The target is a SUF system NifU family Fe-S cluster assembly protein from the Parcubacteria group. The binding site takes in its N-terminus and neighboring helices and loops, and the binder is a 118-residue nanobody (VHH).

Target sequence: MSLYQDLILDHYRNPRNQGTLKNATHSADAANLSCGDKLHIDIIVKNDIIEEVKFSGSGCAISQSSASLLTEHIRKHTVKQALSLEPKDILDLILVTLSPARLKCGLLSLETVKKALNQEK

Starting nanobody: ELQLVESGGGLVQAGGSLTVSCAASGRISSIRMMGWSRQAPGKERELVAVILKYDFTTYADTVKGRFTISRDNAKNTLYLQMNSLKPEDTAMYYCAAKKDSYTGETYWGQGTQVTVSG

Modelled complex:
Amino acid sequence: MSLYQDLILDHYRNPRNQGTLKNATHSADAANLSCGDKLHIDIIVKNDIIEEVKFSGSGCAISQSSASLLTEHIRKHTVKQALSLEPKDILDLILVTLSPARLKCGLLSLETVKKALNQEK
Amino acid sequence: ELQLVESGGGLVQAGGSLTVSCAASGRISSIRMMGWSRQAPGKERELVAVILKYDFTTYADTVKGRFTISRDNAKNTLYLQMNSLKPEDTAMYYCAAKKDSYTGETYWGQGTQVTVSG
Repeated sequence: MSLYQDLILDHYRNPRNQGTLKNATHSADAANLSCGDKLHIDIIVKNDIIEEVKFSGSGCAISQSSASLLTEHIRKHTVKQALSLEPKDILDLILVTLSPARLKCGLLSLETVKKALNQEK
Repeated sequence: ELQLVESGGGLVQAGGSLTVSCAASGRISSIRMMGWSRQAPGKERELVAVILKYDFTTYADTVKGRFTISRDNAKNTLYLQMNSLKPEDTAMYYCAAKKDSYTGETYWGQGTQVTVSG
């Protein structure tokens, strides 16, 4: 068993930042139609800082644990820092070898965060 | 081949503190993921703490607020500072590293025993 499997399983079984935010300043939805994953992200930005972030939705262990890790990572960082993340940064964060189909699952969280931060409410 | 050697385990009273260390045989500055897992007798191995790229850290809920993971790249050493120890923290603590984020196997140490009495 690998350290990566322990990390993914922990974040899947014990998601950080799961939920919604009523007064979110930024929100977005995204889906991976190939596997039926759906993700919603709410963000509160104050003074260019991501003060709070919550995710909700349904999906496989990889998409859900990726959302848990990413939201934990970007919380209390700047909007610019979050927008500068690239696919390779998320793949490094989840530390998993993904098939082409599962690659979209691992990147759904980043897609949704960037969509939210680029969509002013 | 990366080798990991834990040290600093021992017997400590409940409420006490202990630091365990993990010495690496090579440079850790390029290692993408290092962490600590633990296994108590009769239980499954569980994640304790992980330190990732950019020194991002994540902790199991059972230890958050009490344990701190850190690393010293100059000494090639990973640390776990354990405060407010409880009897349920009694376990063999294993250091681990994943050098290649996508394809490599996890390197594990032999473990160091932490026993919390009282």

All structures and binding outcomes described here are computed, and none is measured. Numbering is sequential along each chain and follows no antibody scheme.

In the starting model, nanobody Met33, Leu47, Val50, Ala96 and Trp108 cover target Leu3 and Leu7, while polar side chains engage target Asp6, Glu72 and Asp92. Each mutant is built on the running best, initially this design.

## Mutant 1: F56M and A96Y

The F56M/A96Y mutant's predicted binding underperforms the running best. Beforehand, nanobody Phe56 in CDR2 rests against target Glu72 and His73, and Ala96 in CDR3 against target Leu3. The mutant cannot be placed reliably on the target, so the contacts do not show which substitution is responsible. Neither is kept.

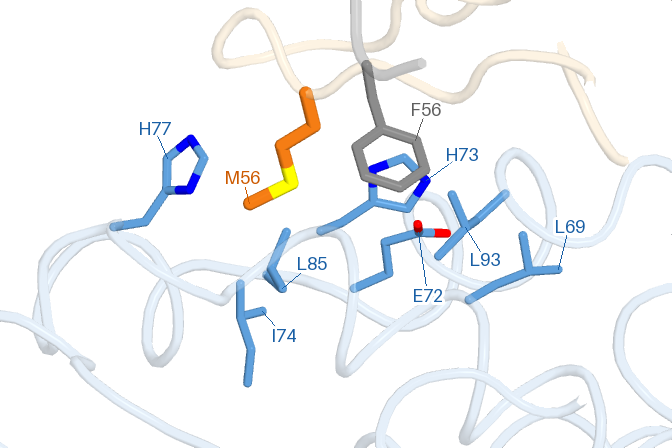
F56M is shown near target Glu72, His73 and Leu93, with the old side chain gray, the new one orange and target residues blue. In every panel, a dashed line is a polar contact in that particular model; the description keeps to bonds found in a majority of the models.

## Mutant 2: A96L

The modelled interface after A96L is plausibly less stable. The methyl group of nanobody Ala96 meets target Leu3, and with leucine there the complex has no dependable geometry. The position probably leaves little room for a larger side chain, even a hydrophobic one. Alanine stays.

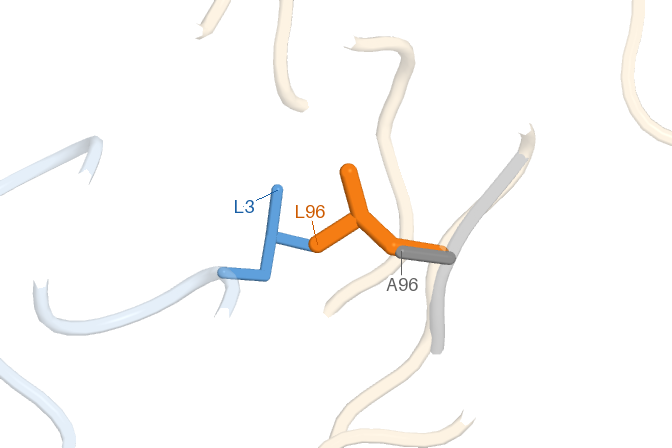
A96L is shown beside target Leu3, with the mutant overlaid on the earlier design's pose.

## Mutant 3: Y102R

The computed binding outlook for Y102R is likely positive. In CDR3, Tyr102 lies against target Leu91 and hydrogen-bonds to the target Lys88 backbone, while its own backbone bonds to target Thr97. Arginine trades these contacts for packing against target Val96. Elsewhere, nanobody Asp61 gains a salt bridge to target Arg16, and nanobody Trp108 leaves target Ser2. The local contacts do not readily explain the gain. Y102R is carried forward.

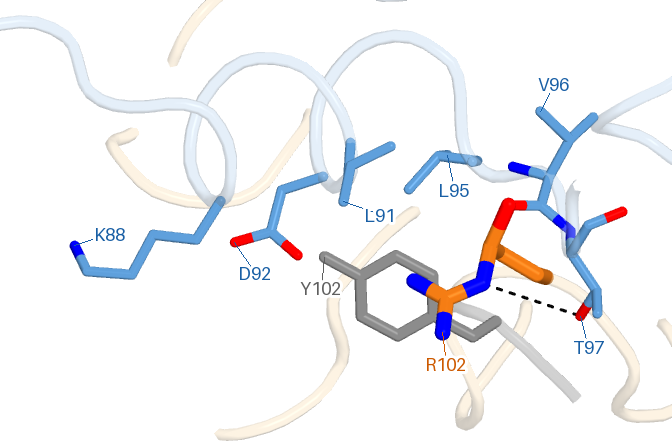
Y102R is shown with target Lys88, Leu91, Val96 and Thr97.

## Mutant 4: K98V

In terms of predicted binding, K98V is a large improvement over the running best. Lys98 in CDR3 leans on target Tyr4, whereas valine contacts target Leu3 and Leu95. Nanobody Val50, Lys53 and Trp108 also gain packing against target Leu3, Asp92 and Ser2, respectively. A compact nonpolar side chain likely suits this leucine-rich patch better than a charged one that is costly to remove from water. K98V joins the running best.

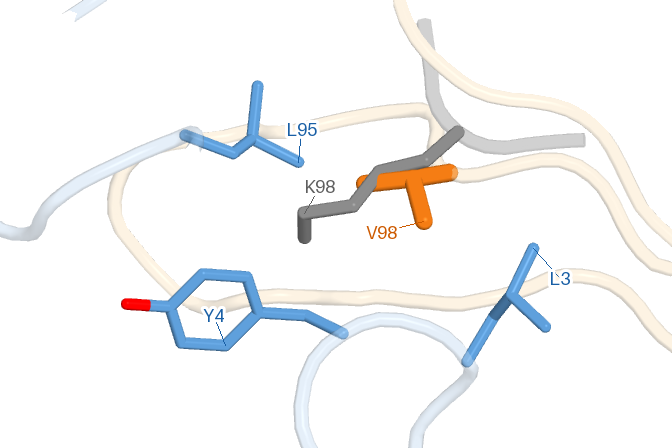
K98V is shown with target Leu3, Tyr4 and Leu95.

## Mutant 5: R32K and S101Q

The R32K/S101Q mutant's predicted binding parallels the running best. Arg32 in CDR1 forms a salt bridge with target Asp92 and touches target Leu95, while lysine only grazes that aspartate. In CDR3, Gln101 packs more fully against target Leu95 than serine does and adds a main-chain hydrogen bond to the target Thr97 backbone. The effects may cancel, or both may be small. Neither substitution is kept.

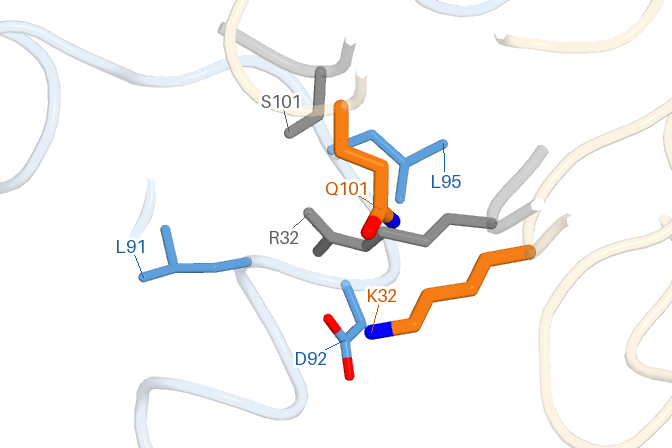
R32K and S101Q are shown with target Leu91, Asp92 and Leu95.

## Mutant 6: T106L

The interface after T106L is predicted to be far less stable. Thr106 in CDR3 sits against target Ser2 and hydrogen-bonds to the target Leu3 backbone. Leucine preserves the packing, but its side chain cannot form that bond, and the salt bridge from nanobody Asp61 to target Arg16 also disappears. The backbone near the target's N-terminus appears to need a polar partner, and threonine stays.

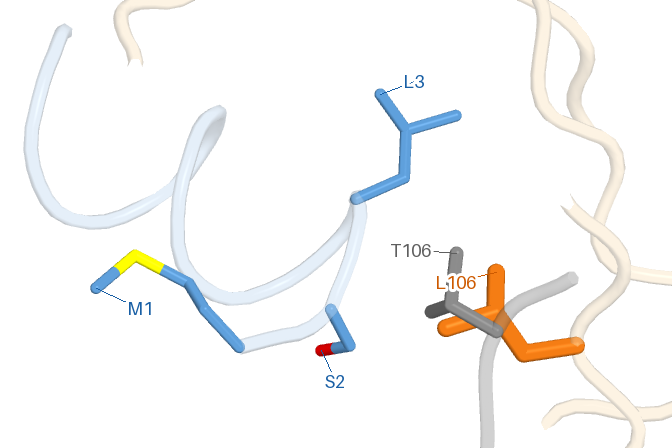
T106L is shown with target Met1, Ser2 and Leu3.

## Mutant 7: L52F

The computed binding outlook for L52F is likely neutral. Leu52 in CDR2 contacts target Leu93, and the larger phenylalanine also reaches target Leu7. However, nanobody Lys53 loses its packing and salt bridge with target Asp92, which may offset the added hydrophobic contact. The running best is unchanged.

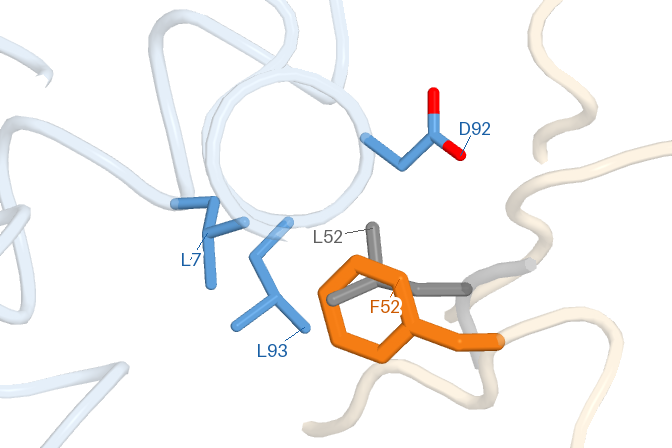
L52F is shown with target Leu7, Asp92 and Leu93.

## Mutant 8: S101A and T106E

In terms of predicted binding, S101A with T106E is neither a gain nor a loss. In CDR3, Ala101 settles against target Leu95, which serine only brushes. Nanobody Glu106 retains the packing against target Ser2 and the bond to the target Leu3 backbone, and adds a hydrogen bond to that serine. Set beside T106L, this suggests that hydrogen bonding matters more here than threonine's exact shape. The pair is not adopted.

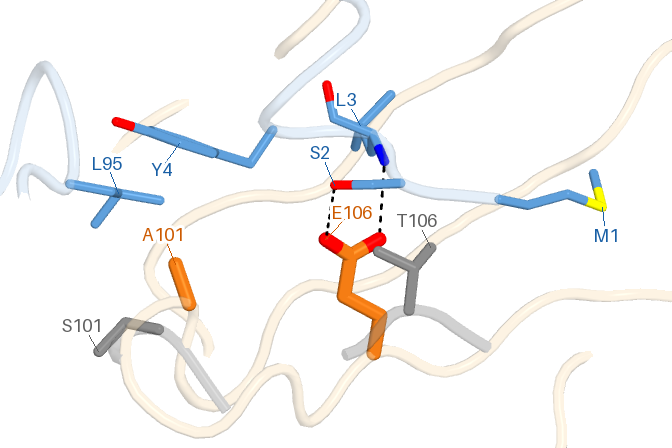
S101A and T106E are shown with target Ser2, Leu3 and Leu95.

## Mutant 9: D55G

The D55G mutant's expected binding matches that of the running best. Neither aspartate nor glycine at this CDR2 position makes lasting contact with the target. Nanobody Lys53 again lets go of target Asp92, which hints that their salt bridge contributes little. Aspartate is retained.

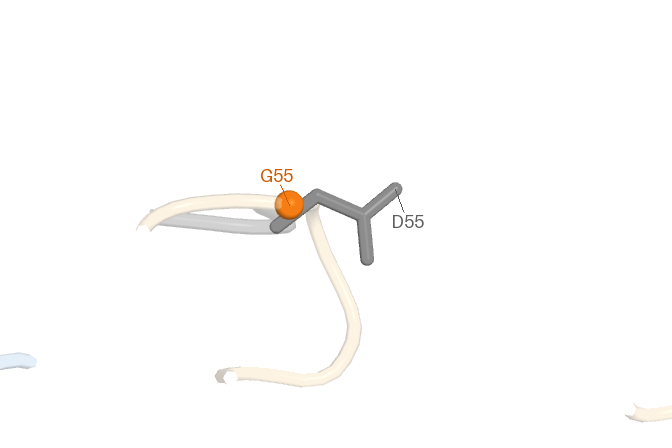
D55G is shown with no target residue near enough to be drawn.

## Mutant 10: T58R and V98R

The modelled interface after T58R and V98R is plausibly much less stable. Thr58 in CDR2 hydrogen-bonds to target His11 and Glu72 and touches target Leu69, while nanobody Val98 contacts target Leu3 and Leu95. The mutant yields no reliable binding arrangement. Long, charged arginines could disrupt either site, but their effects cannot be separated. Both are discarded.

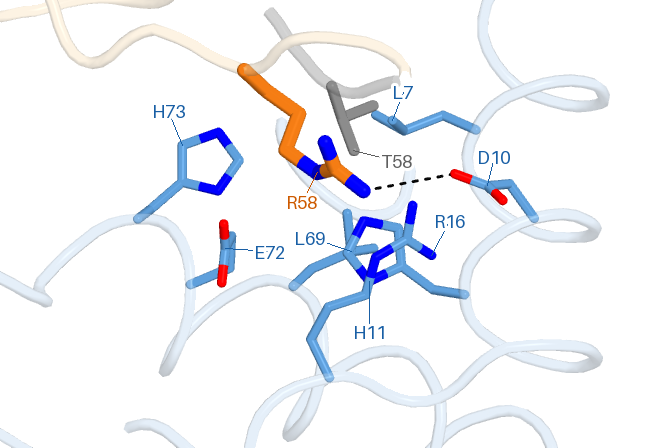
T58R is shown with target His11, Arg16, Leu69 and Glu72.

## Mutant 11: G35L

The computed binding outlook for G35L is strongly negative. Gly35, at the end of CDR1, makes only glancing contact with target Leu3, and the leucine mutant's placement is uncertain. Having no side chain, glycine may leave space that the target leucine needs. It remains in the running best.

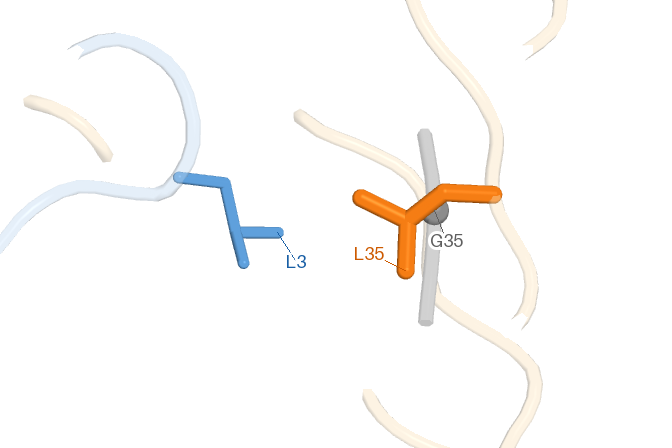
G35L is shown beside target Leu3.

## Mutant 12: F56R and T58W

In terms of predicted binding, F56R with T58W is a large step backward. Nanobody Phe56 contacts target Glu72, His73 and Leu93, of which arginine keeps only the last. Nanobody Trp58 spreads across target Leu7, His11, Leu69, Glu72, His73 and Leu93, but lacks threonine's hydrogen bonds. Nanobody Leu52 and Lys53 also disengage from target Leu93 and Asp92. Broader packing apparently does not make up for these losses, although neither substitution can be blamed alone. Both are dropped.

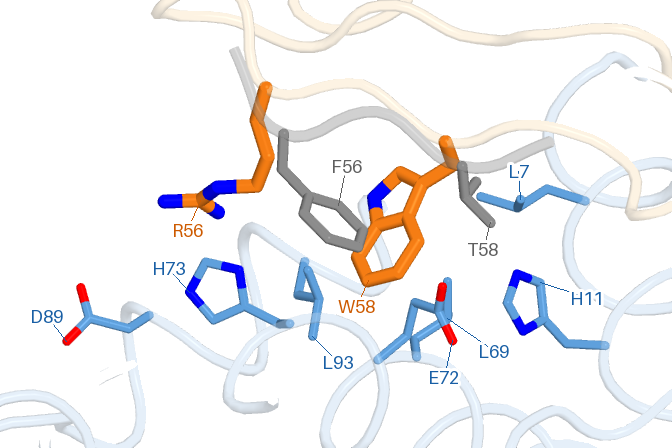
F56R and T58W are shown with target His11, Glu72, His73 and Leu93.

## Mutant 13: Y54N and A96L

The Y54N/A96L mutant's predicted binding falls far below the running best. Tyr54 in CDR2 skims target Asp89 and Asp92, and asparagine finds no stable partner. Nanobody Leu96 still meets target Leu3, but framework Ser37, Glu44 and Leu47 lose contacts with target Asp6, Arg13 and Asp10, respectively. Extra bulk may shift the framework away, consistent with A96L alone, though Y54N could contribute. Neither is kept.

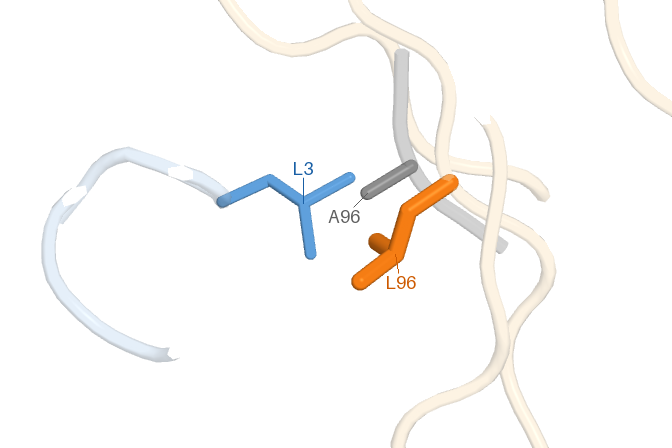
A96L is shown beside target Leu3.

## Mutant 14: L52F and Y54D

The modelled interface after L52F and Y54D is plausibly more stable. Nanobody Phe52 maintains the contact with target Leu93. Nanobody Asp54 hydrogen-bonds to target His73, replacing tyrosine's marginal contacts with target Asp89 and Asp92. Meanwhile, nanobody Lys53 parts from target Asp92, and nanobody Thr58 from target Leu69. Because L52F alone is neutral on the same background, the gain probably depends on Y54D and its new bond, possibly helped by the phenylalanine. Both are carried forward.

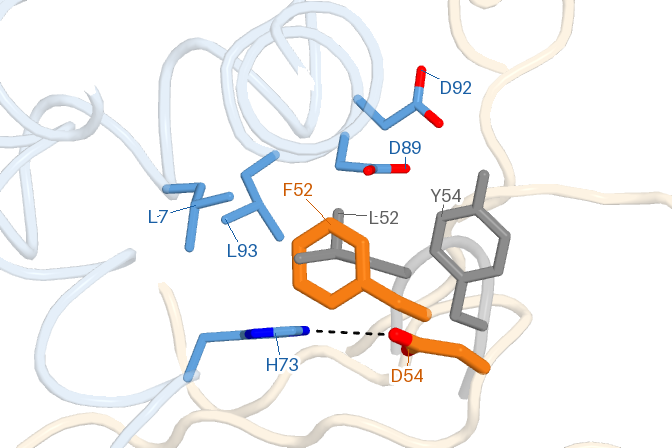
L52F and Y54D are shown with target His73, Asp89, Asp92 and Leu93.

## Mutant 15: F52Y

The computed binding outlook for F52Y is likely neutral. Either ring at this CDR2 position lies against target Leu93, and tyrosine adds a hydrogen bond to that residue's backbone. The bond may only repay the cost of stripping water from the hydroxyl. Phenylalanine stays.

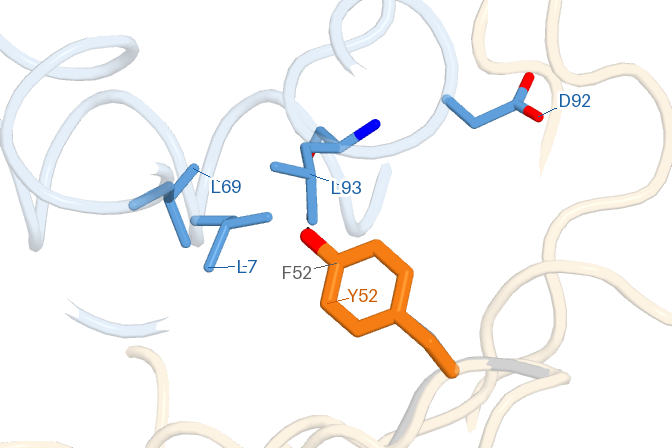
F52Y is shown with target Leu7, Leu69, Asp92 and Leu93.

## Mutant 16: G35H

In terms of predicted binding, G35H is a major step backward from the running best. Nanobody Gly35 lies just within reach of target Leu3, and with histidine there the model settles on no trustworthy complex. A polar ring and a nonpolar leucine fare similarly, which points to size as the likely problem. Glycine is retained.

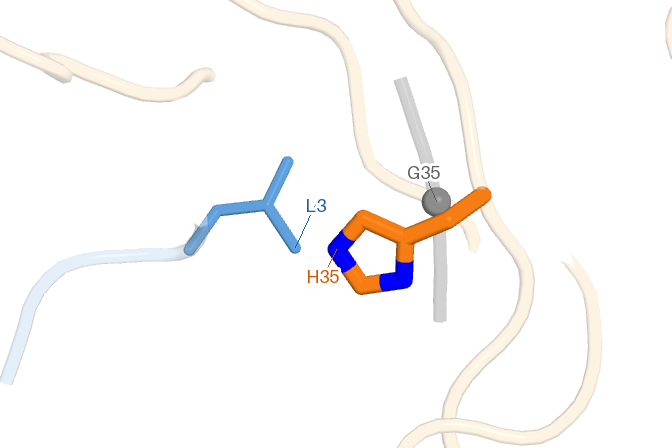
G35H is shown beside target Leu3.

## Mutant 17: R32E

The R32E mutant's predicted binding parallels the running best. This CDR1 substitution replaces a salt bridge to target Asp92 with a close approach of like charges. Nanobody Ser101 gains packing and a hydrogen bond with that aspartate, and nanobody Phe52 reaches target Leu7. Conversely, nanobody Met33, Glu44 and Val98 lose contacts with target Leu7, Arg13 and Leu3, respectively. The contacts do not clearly explain the tolerance, though solvent may screen the charges. R32E is not adopted.

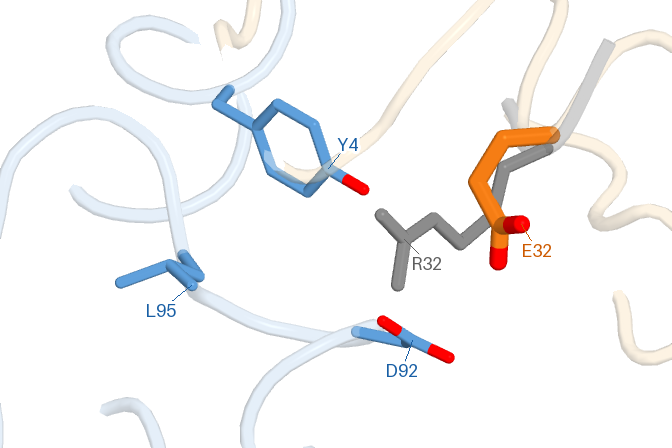
R32E is shown with target Tyr4, Asp92 and Leu95.

## Overall best design

The best design carries L52F, Y54D, K98V and Y102R. Its interface is modelled with confidence, and its predicted binding is far better than that of the starting nanobody.

Final sequence: ELQLVESGGGLVQAGGSLTVSCAASGRISSIRMMGWSRQAPGKERELVAVIFKDDFTTYADTVKGRFTISRDNAKNTLYLQMNSLKPEDTAMYYCAAVKDSRTGETYWGQGTQVTVSG

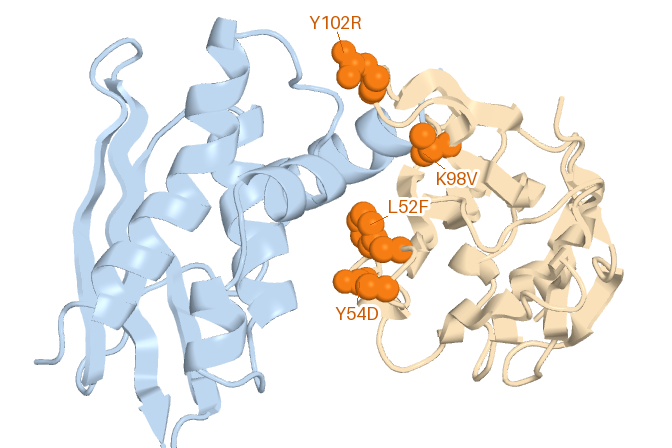
The final complex is shown with the target pale blue, the nanobody pale orange and side chains that differ from the start as orange spheres.

## What the target wants from a binder

The predictions favor a close nonpolar fit around target Leu3, Tyr4 and Leu7, supplied by nanobody Met33, Leu47, Val50, Ala96, Val98 and Trp108. Valine in place of lysine at nanobody position 98 gives the largest predicted gain, while positions 35 and 96 fare best as glycine and alanine.

Around this patch, the models favor well-placed hydrogen bonds: nanobody Thr106 to the target Leu3 backbone, nanobody Thr58 to target His11 and Glu72, and nanobody Asp54 to target His73. Nanobody Phe52 and Phe56 cover target Leu93, although the evidence for nanobody positions 56 and 58 comes only from paired substitutions. Framework salt bridges to target Asp6, Arg13, Arg16 and Glu72 complete the interface but are not tested directly, and charge pairing with target Asp92 appears dispensable.

The predictions argue against bulk at nanobody positions 35 and 96, long positive side chains at 98, and a side chain unable to hydrogen-bond at 106. More tentatively, they disfavor large replacements at 58 and loss of the aromatic ring at 56.